The target is a calmodulin-like protein from Branchiostoma.

Target sequence: MEELQKYKAVFDQFDTSGDNKISQSELKAAMAQLGHHPTDDVLEMAMEELDQDKSGFLNFPEFMEFCQMQPPQGEDPCAKYRQAFEALDTDGSGYIGVDELRVIFESTGAKVSERMLQRIAVKLGGDDGRINFEEFVTLMQSQA

Starting minibinder sequence: PSPATVKLMKYKAMRLILKSVFVDILIEERERREGGISPREKRRLERLSRRLFHRGRKALMRV

Co-folded model of the target and the binder:
């Protein structure tokens, strides 16, 4: 239903050469018509990550991949972020800090020193080393 | 998938985001050290960081 056909229609509209590929500049315009306004840095990263041929163009599957990276349009995006935050806030404190970060790395088999965990926590949450929900949403919506 | 599987998938997605932050910290440390970091190497690490972040965010939204 619906979203595949919408995305295909927009892709085809901006595929001016008709070769089933769009350039970076065409991608920016297509995203704007879909209601998204990624920065030039995000567009460059998308081309580097998704353009497997390094042709300077995206085919339709690669275009769809980039669209799925964007926040949901026309919905409350915070519902998805709330669910993620609550899964990470294991003690219900309203914050994600070093303890939650440690669990994440340990549960996925990664080894990270306590010192590095602390530095990550401070970089994300500032001097108190923890992130509330509003800061988490800001992080998820940032372009890094 | 089971609730435990969903939780692990969220943790794996968040790990990618945290690895992005880890790379940013390494860039900052390399810039402060004598010799610094070459502009080419800095750009490569910045691209890695952005790729990790976006892959993690994408994975998190799928769960």
């Amino acid at each position: 239903m619906e979203e595949l056909q919408k995305y295909k229609a927009v892709f085809d509209q901006f595929d001016t050469s008709g070769d089933n590929k769009i350039s970076q500049s065409e991608l920016k315009a297509a995203m704007a018509q879909l209601g998204h306004h990624p920065t030039d840095d995000v567009l460059e990263m998308a081309m580097e990550e998704l353009d497997q041929d390094k042709s300077g163009f995206l085919n339709f599957p690669e275009f769809m991949e980039f669209c799925q990276m964007q926040p949901p349009q026309g919905e409350d995006p915070c519902a998805k972020y709330r669910q993620a935050f609550e899964a990470l806030d294991t003690d219900g404190s309203g914050y994600i800090g070093v303890d939650e970060l440690r669990v994440i790395f340990e549960s996925t088999g990664a080894k990270v020193s306590e010192r590095m965990l602390q530095r990550i926590a401070v970089k994300l949450g500032g001097d108190d080393g923890r992130i509330n929900f509003e800061e988490f949403v800001t992080l998820m919506q940032s372009q890094a | 998938p089971s609730p435990a599987t969903v939780k692990l998938m969220k943790y794996k997605a968040m790990r990618l985001i945290l690895k992005s932050v880890f790379v940013d910290i390494l860039i900052e440390e390399r810039e402060r050290r004598e010799g610094g970091i070459s502009p080419r190497e800095k750009r490569r690490l910045e691209r890695l960081s952005r790729r990790l972040f976006h892959r993690g965010r994408k994975a998190l939204m799928r769960v």

All structures here are computed, so every effect on binding is a prediction rather than a measurement.

Problem: Each variant is compared with the reference, the best design so far, which at first is the starting sequence. In the binder's first helix, Ile25 lies against the target's Met116, Arg119, Ile120 and Lys123. What does Ile25Leu do?

Solution: The variant is predicted to bind more weakly, so Ile25 stays. The model cannot place this binder reliably, which leaves its new contacts unknown. Leucine matches isoleucine in size but branches differently, so shape may matter here.

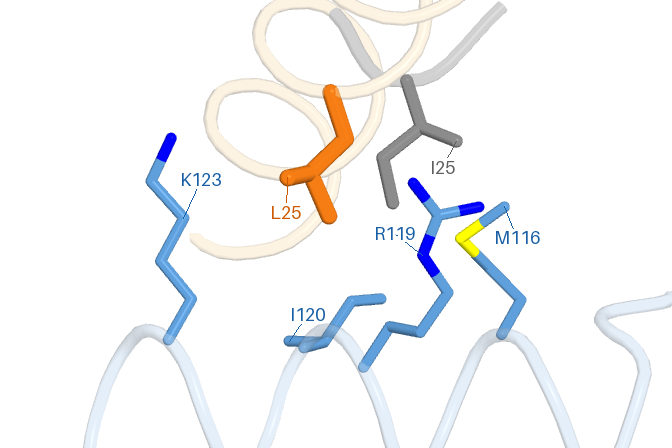
Ile25Leu is shown with the old side chain in gray, the new one in orange, and target residues Met116, Arg119, Ile120 and Lys123 in blue. Each close-up shows one of several predicted models, with close polar atoms joined by dashes; the text follows the consensus of the predictions, so the two can differ.

Problem: In the binder's second helix, Arg57 hydrogen bonds to the backbone of target Met69 and Met140 and also rests against Met140. How does Arg57Leu fare?

Solution: Predicted binding is reduced, and the reference keeps Arg57. No dependable bound arrangement emerges for this variant. Leucine cannot make those side-chain hydrogen bonds, but it is unclear whether their loss or its branched shape is responsible.

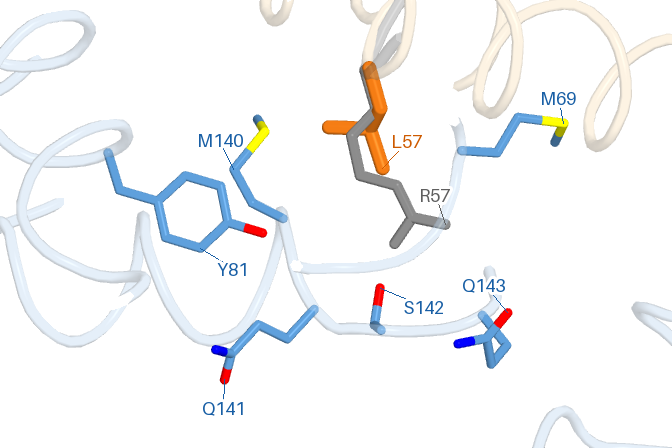
Arg57Leu is overlaid on the reference pose near target Met69, Tyr81, Met140 and Gln143.

Problem: Binder Arg32, late in the first helix, sits close to another positive charge, the target's Arg119. What follows from Arg32Pro?

Solution: Predicted binding is essentially unchanged, and the replacement is not kept. Pro32 makes no lasting target contact, and binder Arg47 loses its salt bridge to target Glu48. The repulsion may be minor, or its relief may be offset by proline's poor fit in helices.

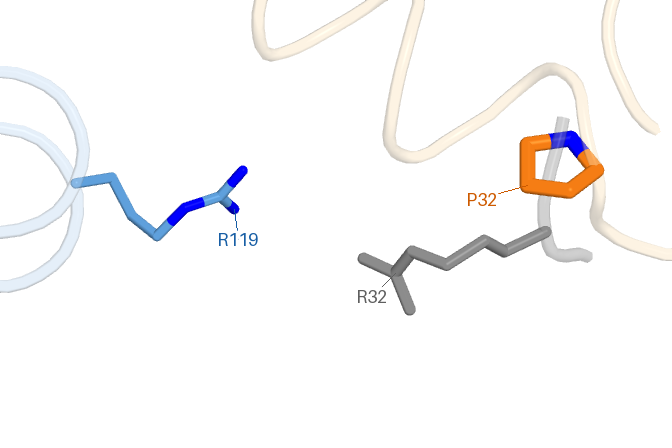
Arg32Pro is shown beside target Arg119.

Problem: Lys10, in the binder's first helix, touches target Ala87. How does Lys10Ile compare with the reference?

Solution: It is predicted to bind much more tightly and becomes the reference. Ile10 contacts Gln83, Ala84 and Ala87 along a target helix. Elsewhere, binder Leu60 reaches target Tyr81 and binder Met61 reaches target Pro77, while binder Lys58 loses its salt bridge to target Glu65. A compact nonpolar side chain plausibly suits the surface left open by the alanines, though the distant shifts may also contribute.

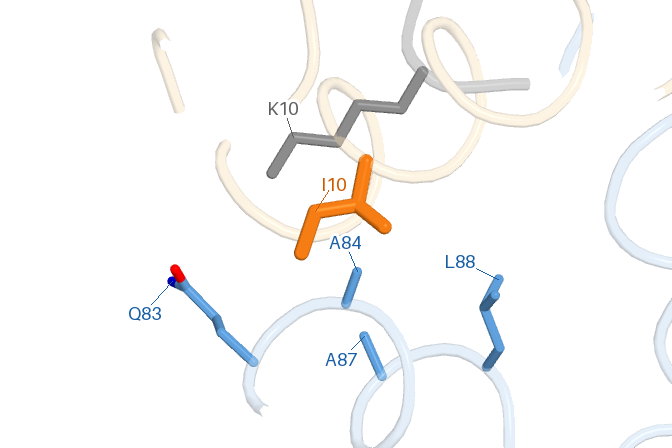
Lys10Ile is shown with target Gln83, Ala84, Ala87 and Leu88.

Problem: Lys58, in the binder's second helix, now leans on target Gln68. What is the effect of Lys58Ala?

Solution: This replacement is predicted to be advantageous and joins Lys10Ile in the reference. Ala58 sits against target Met69. Among other shifts, binder Met14 gains contact with target Met140, and binder Ile17 with target Leu139. A small, helix-favoring side chain may let the binder settle more comfortably against this part of the target.

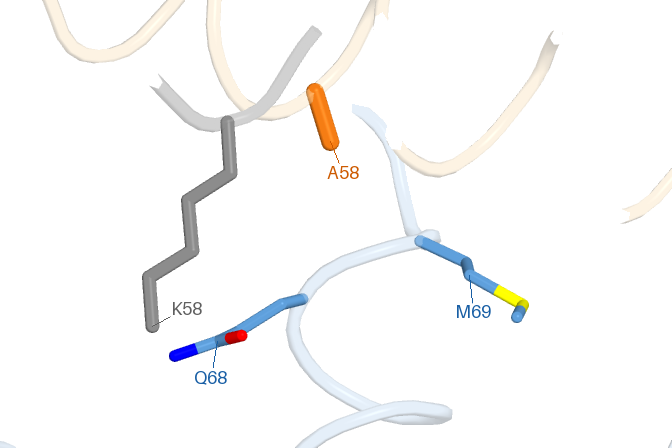
Lys58Ala is shown next to target Gln68 and Met69.

Problem: Binder Ile10 currently meets the target's Gln83, Ala84, Ala87 and Leu88. What happens with Ile10Arg?

Solution: The replacement is predicted to be tolerated, with no clear gain, so Ile10 remains. Arg10 keeps contact with target Ala84 and Ala87, perhaps through the nonpolar stem of its side chain. The earlier gain over lysine therefore cannot simply be put down to removing a positive charge, and the contacts do not fully explain why arginine does as well as isoleucine.

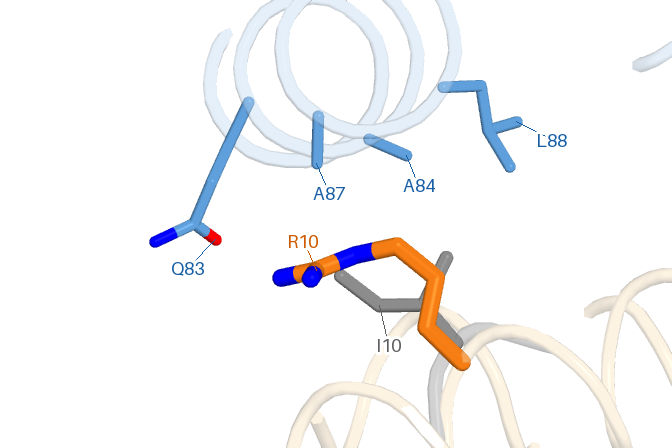
Ile10Arg is shown against target Gln83, Ala84, Ala87 and Leu88.

Problem: Midway along the binder's first helix, Leu18 nestles among target Leu101, Ile104 and Phe105. How does Leu18Val fare?

Solution: The variant is predicted to bind much more weakly and is set aside. Val18 touches target Ile104, Phe105 and Ile120 but no longer reaches Leu101. Binder Tyr11 also loses contact with target Ser107, and binder Ile17 with target Leu139. Valine is probably too short to fill this hydrophobic pocket, and its branching near the backbone may disturb neighboring packing.

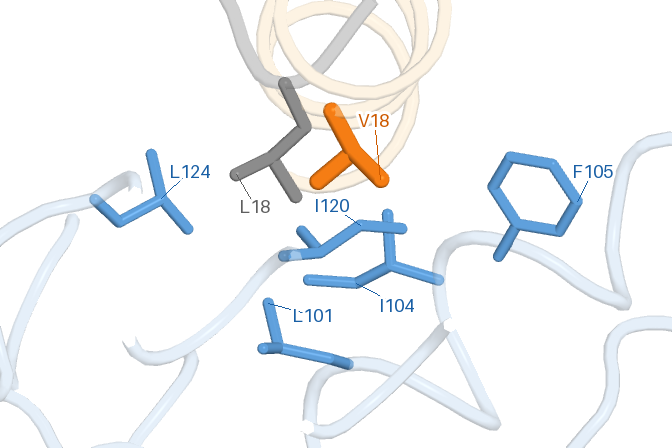
Leu18Val is shown among target Leu101, Ile104, Phe105, Ile120 and Leu124.

Problem: In the current reference, binder Arg57 hydrogen bonds to the backbone of target Met140 and Gln143. What does Arg57Ala do?

Solution: Predicted binding stays about the same, and Arg57 is retained. Ala57 only grazes target Met140, so the hydrogen bonds appear dispensable here. This suggests that leucine's difficulty at the same position came from its shape, although it was tested in an earlier reference.

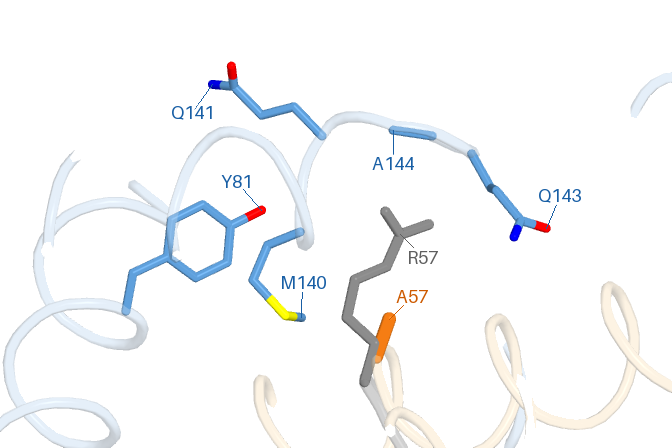
Arg57Ala is shown with target Tyr81, Met140, Gln141, Gln143 and Ala144.

Problem: Phe22, in the binder's first helix, contacts target Met116. What is the result of Phe22Ile?

Solution: Predicted binding is improved, making Lys10Ile + Phe22Ile + Lys58Ala the reference. Although smaller, Ile22 keeps target Met116 and adds Phe105, Val112 and Ile120. A branched aliphatic side chain seems to fit into this hydrophobic hollow better than a flat, rigid ring does.

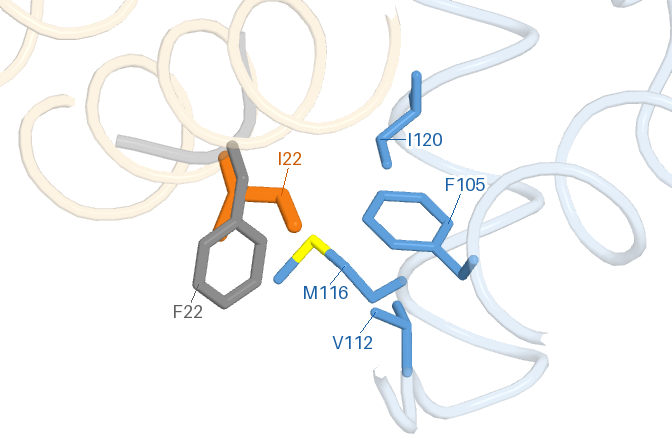
Phe22Ile is shown among target Phe105, Val112, Met116 and Ile120.

Problem: Arg15, in the binder's first helix, lies across target Phe105 and Thr108 and hydrogen bonds to the Thr108 backbone. How does Arg15Tyr compare?

Solution: The variant is predicted to bind about as tightly as the reference and is not adopted. Tyr15 lacks the hydrogen bond but covers target Phe105, Thr108 and the loop residue Ala110. Packing by the ring may make up for the missing polar interaction.

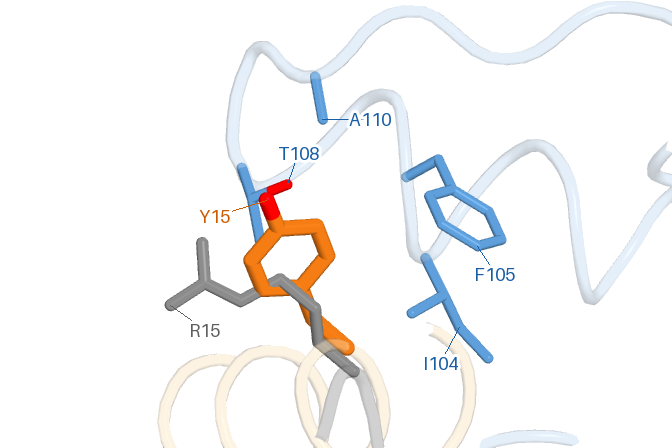
Arg15Tyr is shown beside target Ile104, Phe105, Thr108 and Ala110.

Problem: Binder Leu18 still sits against target Leu101, Ile104 and Phe105. What comes of Leu18Ser?

Solution: This replacement is predicted to be damaging, so Leu18 stays. Ser18 touches only target Phe105, and a small polar group probably leaves the hydrophobic pocket underfilled. Both serine and valine lose target Leu101, which suggests that leucine's reach matters.

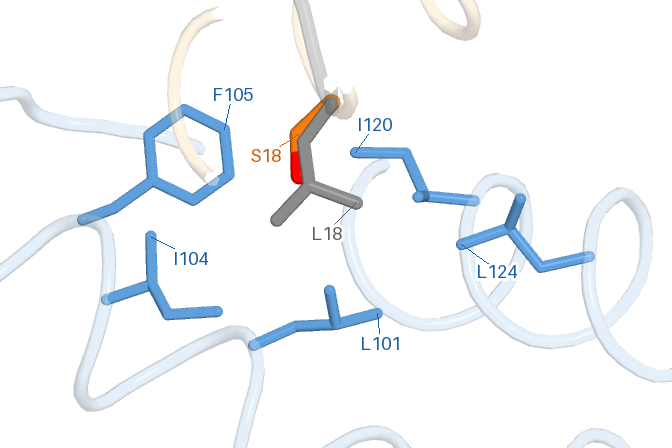
Leu18Ser is shown with target Leu101, Ile104, Phe105, Ile120 and Leu124.

Problem: Binder Arg32 remains near the like-charged Arg119 of the target. What is the effect of Arg32Lys?

Solution: Predicted binding is effectively unchanged, and the reference stands. Lys32 keeps the positive charge but finds no consistent partner on the target. Since proline is also tolerated, this position probably contributes little to the interface.

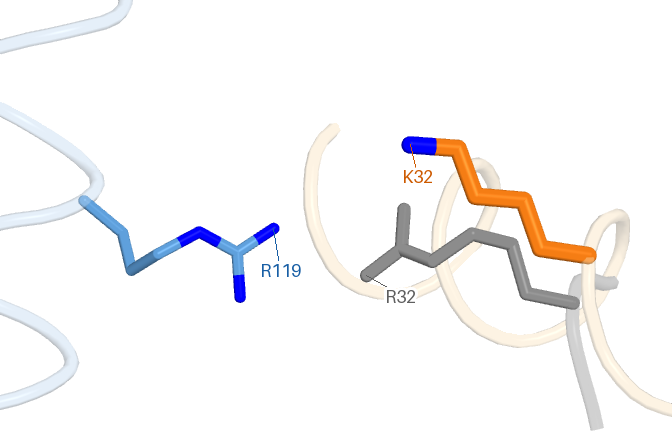
Arg32Lys is shown near target Arg119.

Problem: Binder Arg15 rests on target Phe105 and Thr108, with a hydrogen bond to the latter's backbone. How does Arg15Ile fare?

Solution: It is predicted to be tolerated but brings no clear advantage, so Arg15 remains. Ile15 contacts target Ile104, Phe105 and Thr108. Arginine, tyrosine and isoleucine all cover much the same patch, implying that coverage matters more here than charge or hydrogen bonding.

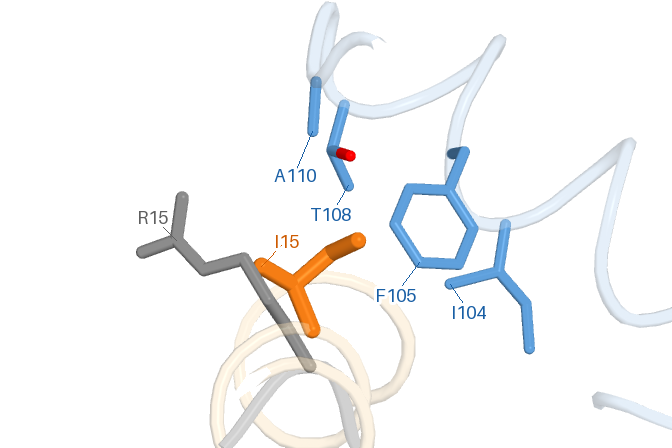
Arg15Ile is shown against target Ile104, Phe105, Thr108 and Ala110.

Problem: Met14, in the binder's first helix, reaches target Leu88, Ile104 and Phe136. What happens with Met14Val?

Solution: Predicted binding is about the same, and Met14 is kept. Val14 retains only target Leu88, while binder Arg15 gains a hydrogen bond to target Thr108. The contacts do not readily explain why shortening this side chain costs so little.

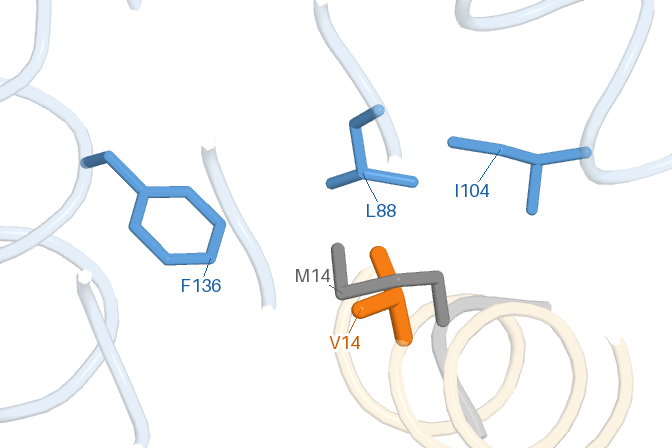
Met14Val is shown with target Leu88, Ile104 and Phe136.

Problem: Val63, at the binder's nonhelical C-terminal tip, only brushes target Lys80 and Gln83. What does Val63Leu do?

Solution: The variant is predicted to bind about as tightly as the reference and is not carried forward. Leu63 hydrogen bonds through its backbone to target Lys80. That bond needs no particular side chain, and a probably mobile chain end may gain little from it.

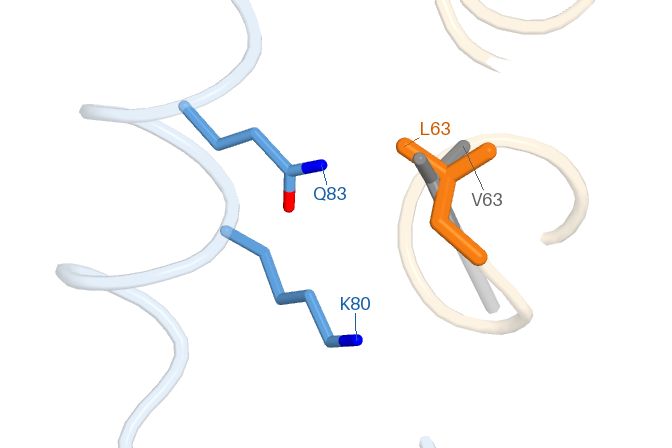
Val63Leu is shown next to target Lys80 and Gln83.

Problem: Binder Ala58 lies against target Met69. How does Ala58Phe compare with the reference?

Solution: Predicted binding is reduced, and Ala58 stays. Phe58 contacts target Met45, Glu49, Leu50, Phe66 and Met69, but binder Arg47, Arg50 and Arg51 all lose interactions with target Glu49. Similar losses occur in tolerated variants, so they are not a sufficient explanation. New contacts, such as binder His54 with target Val42, suggest that the bulky ring pushes this region into a different, less favorable arrangement.

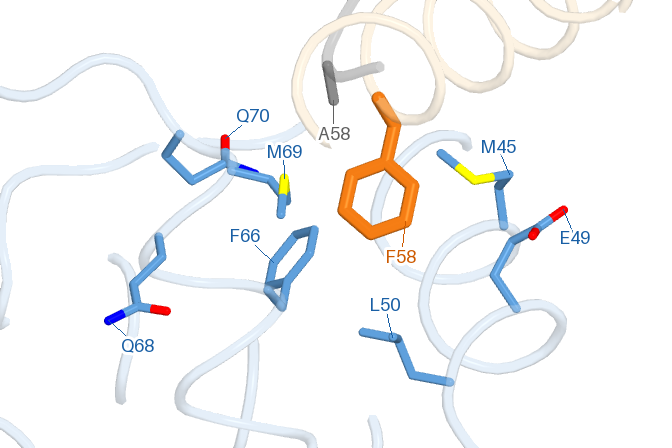
Ala58Phe is shown among target Met45, Glu49, Leu50, Phe66 and Met69.

Problem: Glu29, in the binder's first helix, lies alongside target Arg119 and forms a salt bridge with it. What follows from Glu29Trp?

Solution: The replacement is predicted to be tolerated, without a clear benefit, and the reference keeps Glu29. Trp29 loses the salt bridge but still rests against target Arg119. Aromatic contact with arginine may compensate, or the bridge may have contributed little.

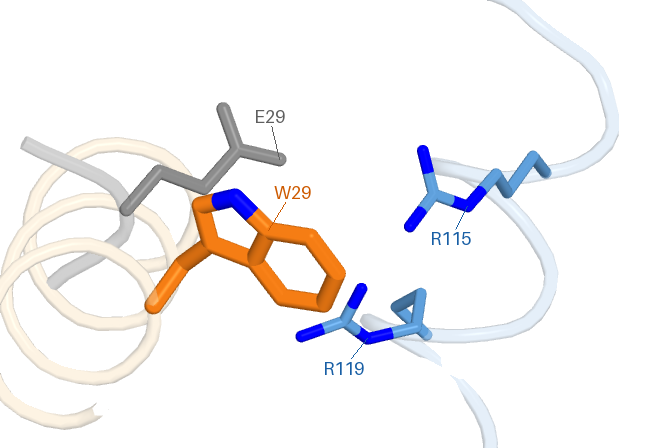
Glu29Trp is shown beside target Arg115 and Arg119.

The best design overall is Lys10Ile + Phe22Ile + Lys58Ala. It is predicted to bind much more tightly than the starting design, and its interface is modeled with confidence.

Final minibinder sequence: PSPATVKLMIYKAMRLILKSVIVDILIEERERREGGISPREKRRLERLSRRLFHRGRAALMRV

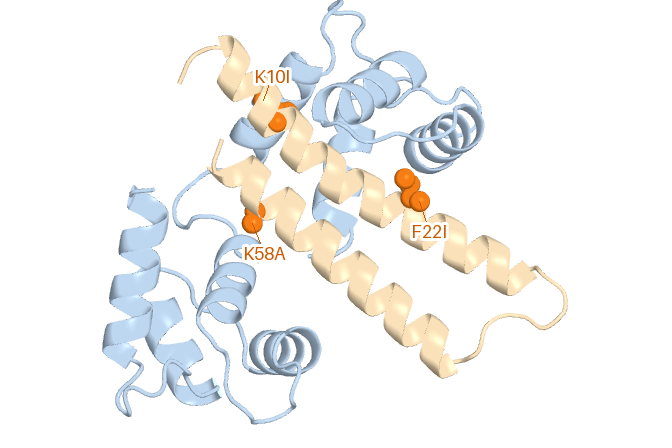
The whole final complex is shown with the target in pale blue, the binder in pale orange, and the side chains that differ from the start as orange spheres.

For this target, the predictions favor a binder whose first helix presents a closely fitting hydrophobic face. Binder position 18 calls for leucine, long enough to reach target Leu101 beside Ile104 and Phe105. Isoleucine is favored at position 22, among target Phe105, Val112, Met116 and Ile120, and at position 25, along the target helix from Met116 to Lys123. Position 10 does well with isoleucine over target Ala84 and Ala87, though arginine serves about equally. Binder Tyr11, Ile17 and Val21 extend this face, and Phe53, Leu60 and Met61 add packing from the second helix, but their preferences are untested.

At binder position 58, next to target Met69, the predictions favor a small side chain such as alanine. Positions 14, 15, 29, 32 and 63 accept the replacements tried, and position 57 accepts alanine, so the individual polar contacts tested appear less important than fit. The choices to avoid, by these predictions, are valine or serine at 18, lysine at 10, phenylalanine at 22, leucine at 25 or 57, and a long or bulky side chain at 58, even one that touches more of the target.